The starting design is a 67-residue helical minibinder against the bacterial endoribonuclease YbeY.

Target: MAVRIKKEVRGHQAEAEWLPRRARHHIRSLSRCRVPAAAALSAADLSILLTGDSGIRTLNRRWRAKDKATDVLSFPLMDLDSLAALGRQAKKNPDQVFPWELGDIVISVDTAKRQAKAHGLTLRQELDLLLVHGILHLLGFDHELGEEHDATMRRWERKLLGRDGLTANGMST

Starting binder: MEEKLKKSKEMIEKFEEEASKMSLKEAIKSAASLMKEGRELSPFSQEYQDLIMPVNKKVVEVYVANS

Here is the predicted structure of the unmutated complex.
């Protein structure tokens, strides 16, 4: 699994180095869960763009009718049927798993800073939530597909981040 | 850059037509080359997603067929 990052903002070098490590951690955790393509996630590649509000707004307005609650853009590179087929074949043939692109995640550090302040979180805690949200979207979880999908996404966000001591509402533990 | 994008699209169309005749190893190598070129042309965009999703779908089809 390769996690790549591009930084298009001034500063935030520490966050740009930390995000790929967190993404690898989350993908490994998800590979042990009941998610699409779980058995193939060890070979999944991810690309992250760390940008500002102008960069993400340009992409968001062009390509997404947008729920304002989502502050990460994700571009899946595998549809749901292909994820399911890939996962089934990877489970059946674990020695034949090949590198594949899960997708792209775009994060605005400017939005993350404002949301961290509003939520009473550190910048890293907020970036971690956005990253998990983006990864779940790439796996086909979408808050807009109904309450059952929303509850699933919230449960998984809590599961992955709760290991870092966060509560469901972002309160420190 | 425009000429490189046109050539990339043509190579992808050819890949989509021919992938079912490829071995899995051949399909993976061809797809990796197309993905690398696509990333150089249009990273982090709907254009890259539109360009590459058909390639990924074909590779998975070859994978299923060869399993």
């Amino acid at each position: 699994m390769a996690v790549r990052i591009k930084k298009e903002v001034r500063g935030h070098q520490a966050e740009a180095e930390w995000l790929p490590r967190r993404a690898r951690h989350h993908i490994r955790s998800l590979s042990r869960c009941r998610v699409p393509a779980a058995a193939a996630l060890s070979a999944a590649d991810l690309s992250i763009l760390l940008t500002g509000d102008s960069g993400i707004r340009t992409l968001n307005r062009r390509w997404r009718a947008k729920d304002k609650a989502t502050d990460v853009l994700s571009f899946p590179l595998m549809d749901l049927d292909s994820l399911a087929a890939l996962g089934r074949q990877a489970k059946k043939n674990p020695d034949q798993v090949f590198p594949w692109e899960l997708g792209d995640i775009v994060i605005s550090v400017d939005t993350a800073k404002r949301q961290a302040k509003a939520h009473g979180l550190t910048l890293r805690q907020e970036l971690d939530l956005l990253l998990v949200h983006g990864i779940l979207h790439l796996l086909g979880f979408d808050h807009e597909l109904g309450e059952e999908h929303d509850a699933t996404m919230r449960r998984w966000e809590r599961k992955l981040l709760g290991r870092d001591g966060l509560t469901a509402n972002g309160m420190s533990t | 850059m425009e000429e490189k994008l046109k050539k990339s699209k043509e190579m992808i169309e050819k890949f989509e037509e021919e992938a079912s005749k490829m071995s899995l190893k051949e399909a993976i190598k061809s797809a990796a080359s197309l993905m690398k070129e696509g990333r150089e042309l249009s990273p982090f965009s709907q254009e890259y997603q539109d360009l590459i999703m058909p390639v990924n779908k074909k590779v998975v089809e070859v994978y299923v067929a060869n399993s």

The binder lays its third helix along the target, from W63 past the L77–D79 loop to Q89 and F98. Binder F44, in the loop before that helix, rests on the target's strands, while R39 in helix 2 forms salt bridges with target E101 and D104. All structures and outcomes here come from a model, so they are plausible predictions that no experiment has checked. Each trial applies one or more swaps to the template, meaning the best design so far.

## Trial 1: N56Q

Binder N56, in helix 3, hydrogen-bonds to the backbone of target L77 and packs against M78. Lengthening it to glutamine gives a predicted gain, and this becomes the template. Q56 keeps those contacts and also bonds to the backbone of target E101. The extra methylene probably lets the amide bridge the two loops.

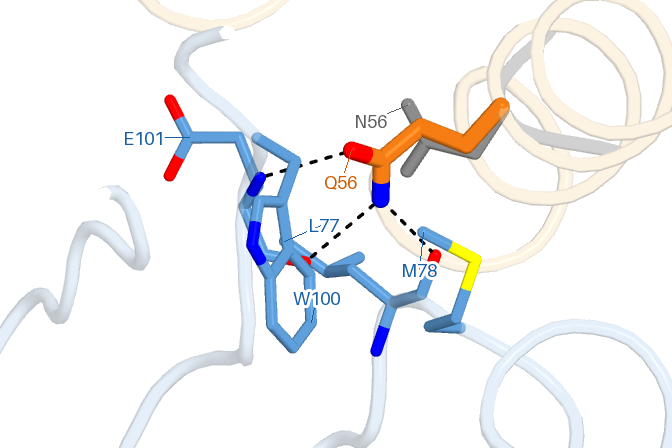
N56Q near target L77, M78, W100 and E101, with the old side chain gray, the new one orange and target residues blue. Here and below, any dashes link polar atoms that lie close in one sampled model; some don't hold up in repeat predictions, and the text doesn't count them.

## Trial 2: M53R

Binder M53, in helix 3, lies against target L77, M78 and D79. The calculation disfavors arginine here. R53 bonds to the backbone of target P76 but leaves M78 and forms no salt bridge with D79, so lost nonpolar packing is a likely cause.

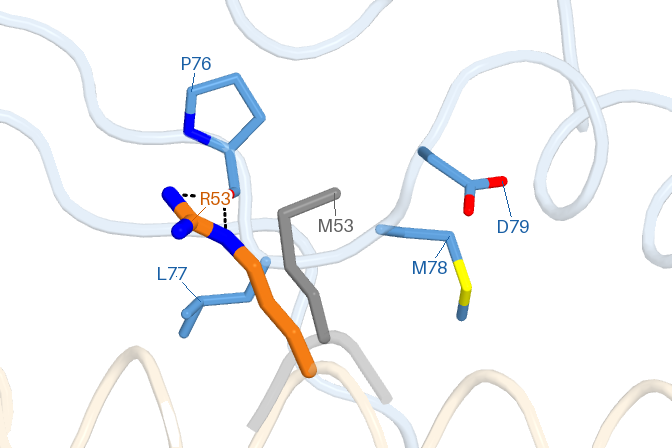
M53R beside target P76, L77, M78 and D79.

## Trial 3: P43N, K57R, V60Y

Binder loop residue P43 has no stable contact. In helix 3, K57 grazes target D79 and S82, and V60 sits against M78, S82, A85 and L86. Together the swaps bring a predicted loss, even though R57 pairs with D79. N43 stays clear of the target, while Y60 leaves M78 for Q89 and the A85 backbone. Tyrosine may be too large for the valine's niche.

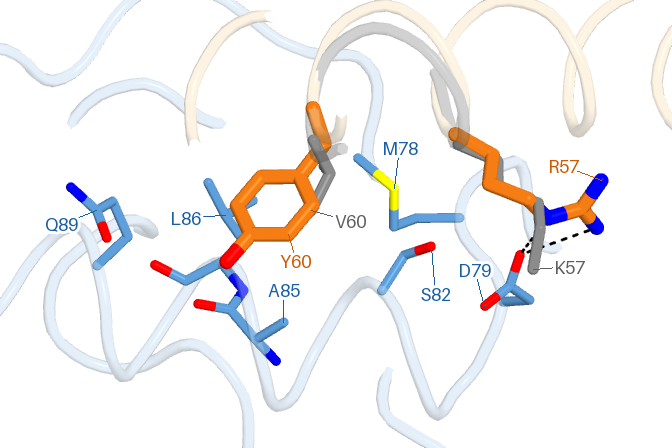
V60Y and K57R with target M78, D79, S82, A85, L86 and Q89.

## Trial 4: F44M, Q49W, V64Y

Binder F44 covers target K6, S47, I48, L49, D104 and V106. In helix 3, Q49 touches target P76 and L77, and V64 touches Q89. The result is a large predicted loss, and the binder shifts. M44 loses the K6–I48 side of its patch, W49 wedges among target W63, F75 and L77, and Y64 moves to A85. Added bulk could be displacing the helix, since binder M53 and V60 both leave target M78.

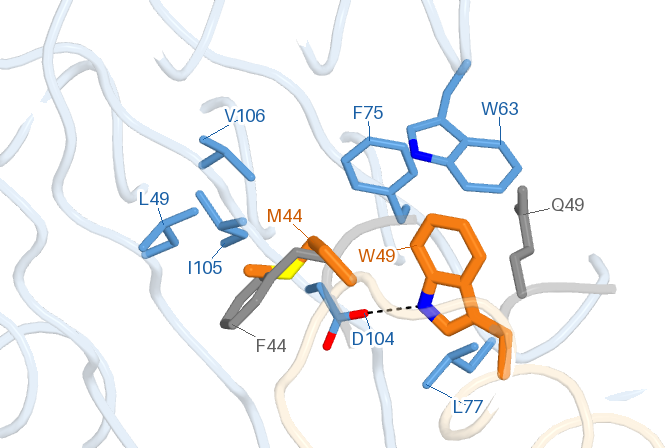
F44M and Q49W among target L49, W63, F75, L77, D104 and V106.

## Trial 5: Q46E, I52Y, Q56M

In binder helix 3, Q46 rests on target W63, I52 brushes L77, and Q56 bridges the L77 and E101 backbones. This set is disfavored by the calculation. E46 moves to target F75, Y52 adds little, and M56 packs on M78 and W100. Methionine cannot replace the amide's hydrogen bonds, which is a plausible but unisolated cause.

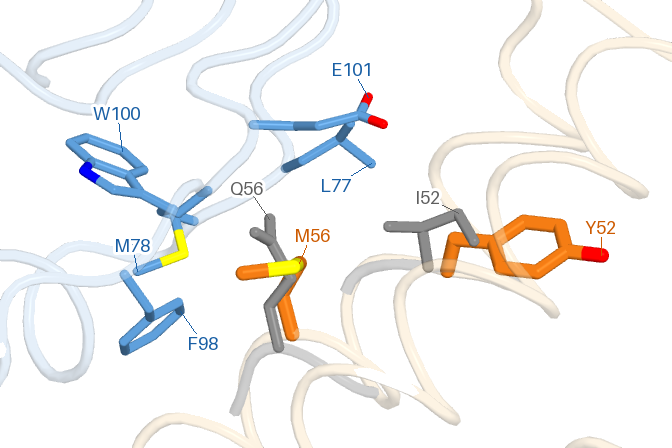
Q56M and I52Y near target L77, M78, F98, W100 and E101.

## Trial 6: E47Y

Binder E47, early in helix 3, only skims target R62. Tyrosine leaves the prediction essentially unchanged, so the template stays. Y47 does pack against target W63, but that contact apparently adds little.

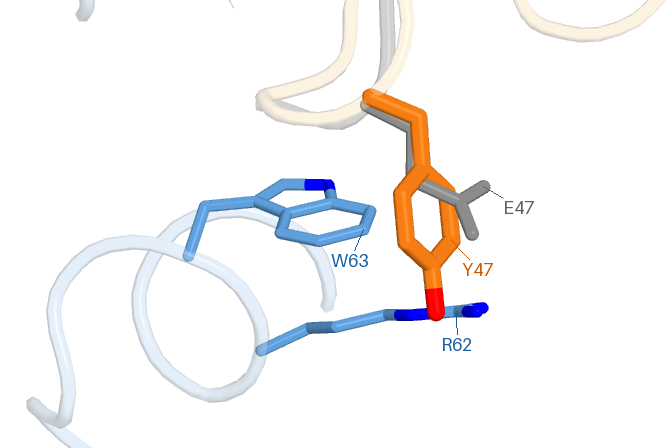
E47Y next to target R62 and W63.

## Trial 7: Q49A, Y63Q, S67N

Binder Q49 bonds to the backbone of target P76 and touches L77. Late in helix 3, Y63 contacts target L86, Q89, A90, Q96 and F98, and the terminal S67 bonds to Q89. The calculation favors this combination, and all three swaps enter the template.

A49 nearly withdraws from the interface. Q63 stays on target Q89 and F98 and bonds to the Q96 backbone, while N67 bonds to both Q89 and Q96. Amides, which both donate and accept hydrogen bonds, seem suited to this glutamine-rich edge, though no single swap can take the credit.

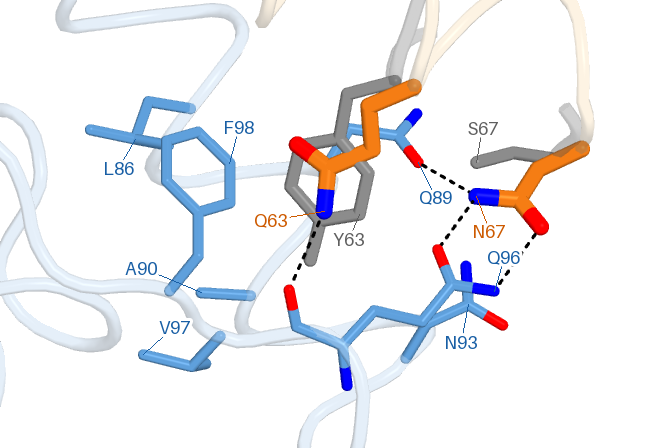
Y63Q and S67N with target L86, Q89, A90, N93, Q96 and F98.

## Trial 8: F44M, S45Y, K57S

Binder F44 covers the strand patch, its loop neighbor S45 touches target W63, and K57 lies just within reach of D79 and S82. A large predicted loss follows. M44 has no lasting contact, and Y45 takes over part of its site, meeting target L49 and V106 along with L59 and F75. This rearrangement probably outweighs the new bonds from S57 to D79 and S82.

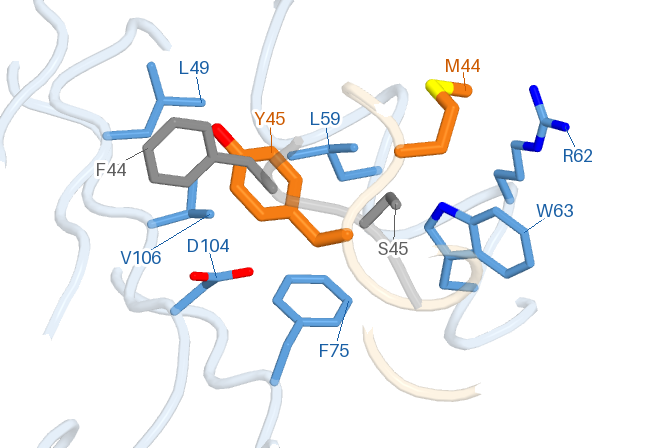
F44M and S45Y near target L49, L59, W63, F75, D104 and V106, with the old binder laid onto the new pose.

## Trial 9: Q56M, Q63H, N67Q

These binder amides all make hydrogen bonds: Q56 to the target's L77 and E101 backbones, Q63 to the Q96 backbone, and N67 to Q89 and Q96. The calculation strongly disfavors the swaps. M56 and H63 still pack but lose their bonds, while Q67 bonds to target N93 and Q96. Giving up backbone bonds at separate sites may explain the size of the drop.

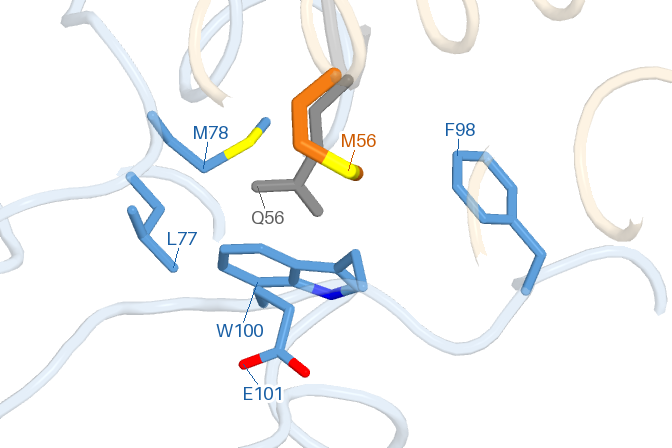
Q56M amid target L77, M78, F98, W100 and E101.

## Trial 10: Q46E, E47Y, K57E

In this template, binder Q46 packs on target W63 and F75 and bonds to R64, E47 touches W63, and K57 grazes D79 and S82. The outcome is a predicted loss. E46 keeps only W63, Y47 hardly reaches it, and E57 bonds to the D79 backbone while bringing like charges close. E47Y was neutral on the earlier template, so the new acids are the likelier causes.

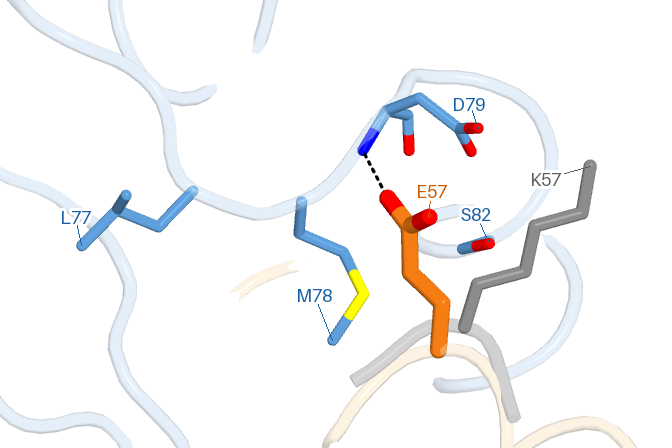
K57E beside target L77, M78, D79 and S82.

## Trial 11: R39P, F44L, Y48R

Binder R39 pairs with target E101 and D104, F44 covers the strands, and Y48 in helix 3 packs on L77 and E101 and bonds to the latter. Here the predicted loss is large. P39 loses the salt bridges and may distort helix 2, and L44 covers less of the patch. R48 takes over the pairing with both acids but sits near the positive target R4. Any of these could contribute.

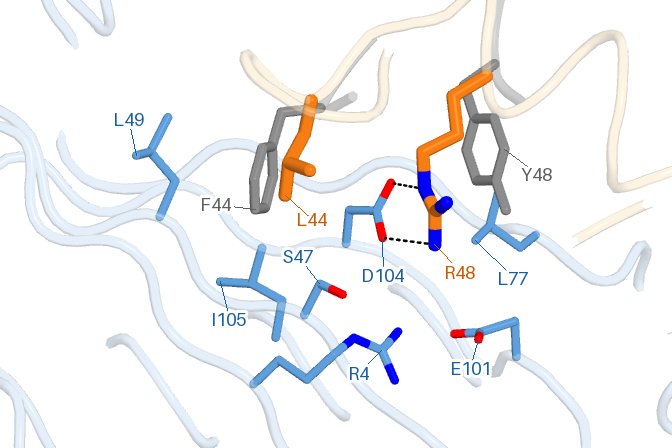
F44L and Y48R with target R4, S47, L49, L77, E101 and D104.

## Trial 12: L24Y

Binder L24, in helix 2, leans on target Q96. Tyrosine is disfavored by the calculation. Y24 bonds to the Q96 backbone, but binder N67 loses its bond to Q96 and Q63 leaves target F98. The larger ring seems to disturb its neighbors' contacts.

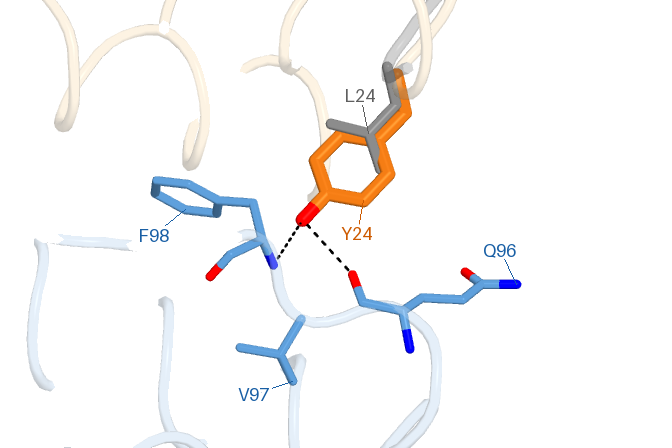
L24Y near target Q96, V97 and F98.

## Trial 13: Y48F

Binder Y48 packs on target L77 and E101, with a hydrogen bond to E101. Removing the hydroxyl makes no real predicted difference, and the template keeps tyrosine. F48 retains only the L77 contact, which suggests the bond is dispensable.

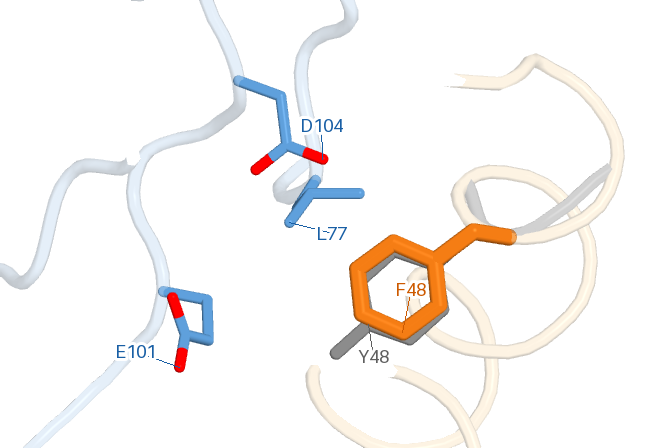
Y48F with target L77, E101 and D104.

## Trial 14: M11L

Binder M11 sits in helix 1, with no steady contact to the target. The calculation is indifferent to leucine, so M11 stays. L11 is also off the interface, as fits a neutral, conservative swap.

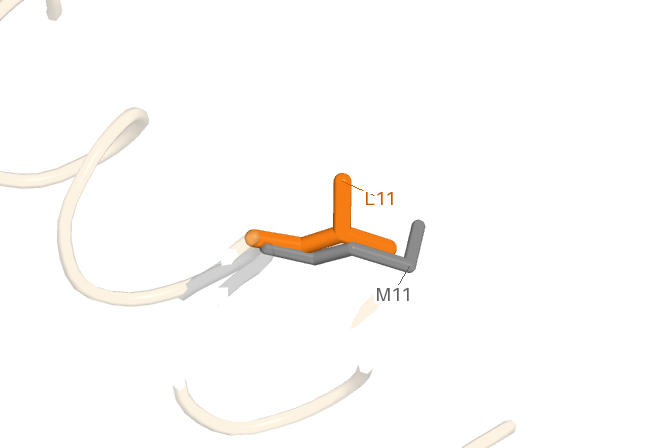
M11L, with no target residue close enough to draw.

## Trial 15: S45I

Binder S45, in the loop before helix 3, touches target W63. Isoleucine alone produces a large predicted loss. I45 lands on target L77 and E101 instead, binder F44 leaves target K6 and S47, and R39 loses its salt bridge to D104. The loop apparently needs a small residue to hold its arrangement, which also fits the S45Y result.

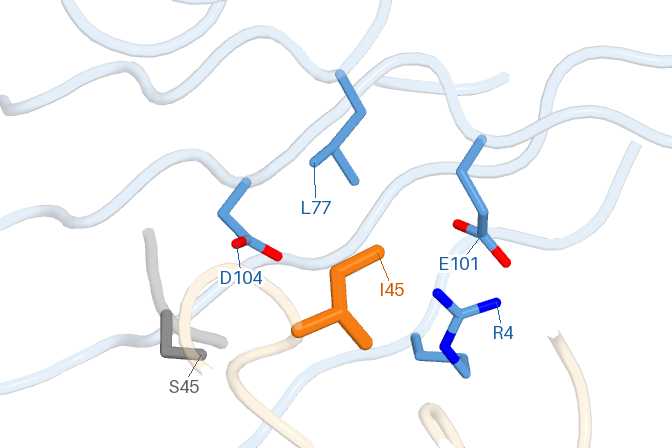
S45I near target R4, L77, E101 and D104, with the old binder laid onto the new pose.

## Trial 16: A32L

Binder A32, in helix 2, makes no persistent target contact. With leucine the prediction is about level, and the swap is not kept. L32 reaches target P99, but binder V59 leaves target F98, and Y48 and Q63 lose hydrogen bonds. These changes may cancel out.

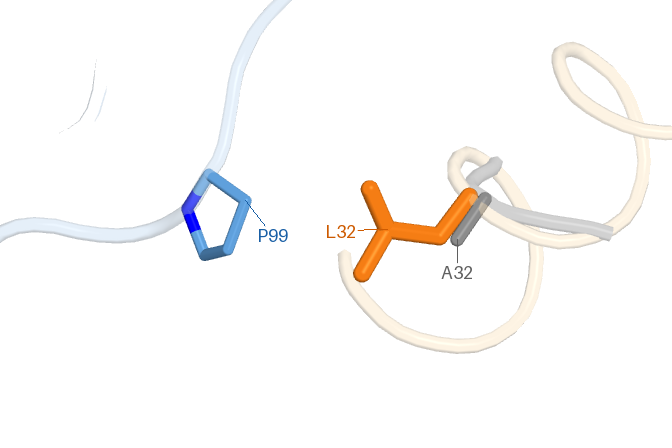
A32L next to target P99.

## Trial 17: Q63S

Binder Q63 packs against target Q89 and F98 and bonds to the Q96 backbone. Shortening it to serine gives a predicted loss. S63 keeps only a bond from its own backbone to Q89. Since the Q96 bond also vanished in the neutral A32L trial, lost packing probably matters here.

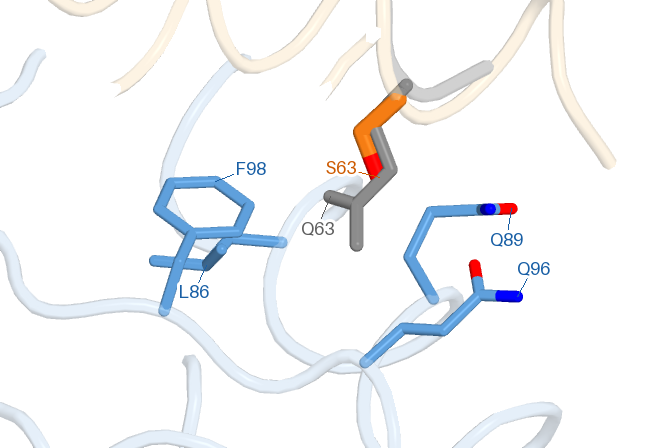
Q63S with target L86, Q89, Q96 and F98.

## What the target wants

The best design comes from trial 7. It carries Q49A, N56Q, Y63Q and S67N and is a predicted gain over the start, with a confidently modelled interface.

Final binder: MEEKLKKSKEMIEKFEEEASKMSLKEAIKSAASLMKEGRELSPFSQEYADLIMPVQKKVVEVQVANN

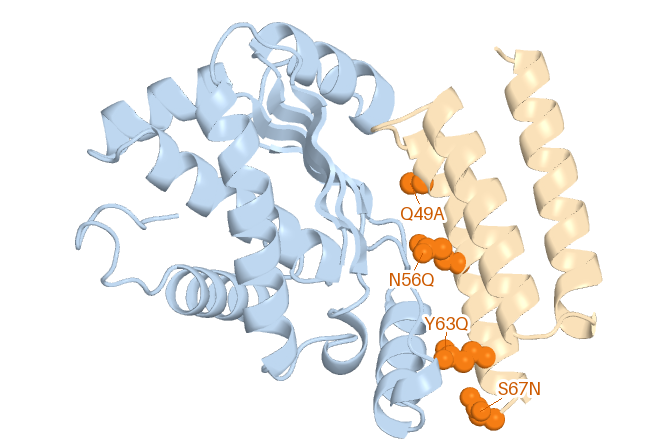
The final complex, with the target pale blue, the binder pale orange and side chains that differ from the start as orange spheres.

The predictions favor a glutamine at binder position 56, bridging the target's L77 and E101 backbones, with nonpolar M53 and compact V60 against target M78. At the binder's C-terminal end they favor side chains that can reach target Q89, Q96 and F98, as Q63 and N67 do between them. In the binder loop they favor a small residue at 45 beside F44 on the strands, although F44 was only ever replaced in combination, as was R39, which pairs with the target's acids. Either tyrosine or phenylalanine serves at binder 48, and alanine is enough at 49.

The calculations argue against bulk at binder 24 and 45, arginine at 53 and serine at 63. Less certainly, they disfavor large aromatics at 49, 60 and 64, methionine at 56, and an acid facing target D79. A new contact is seldom a predicted gain on this surface when it displaces existing ones.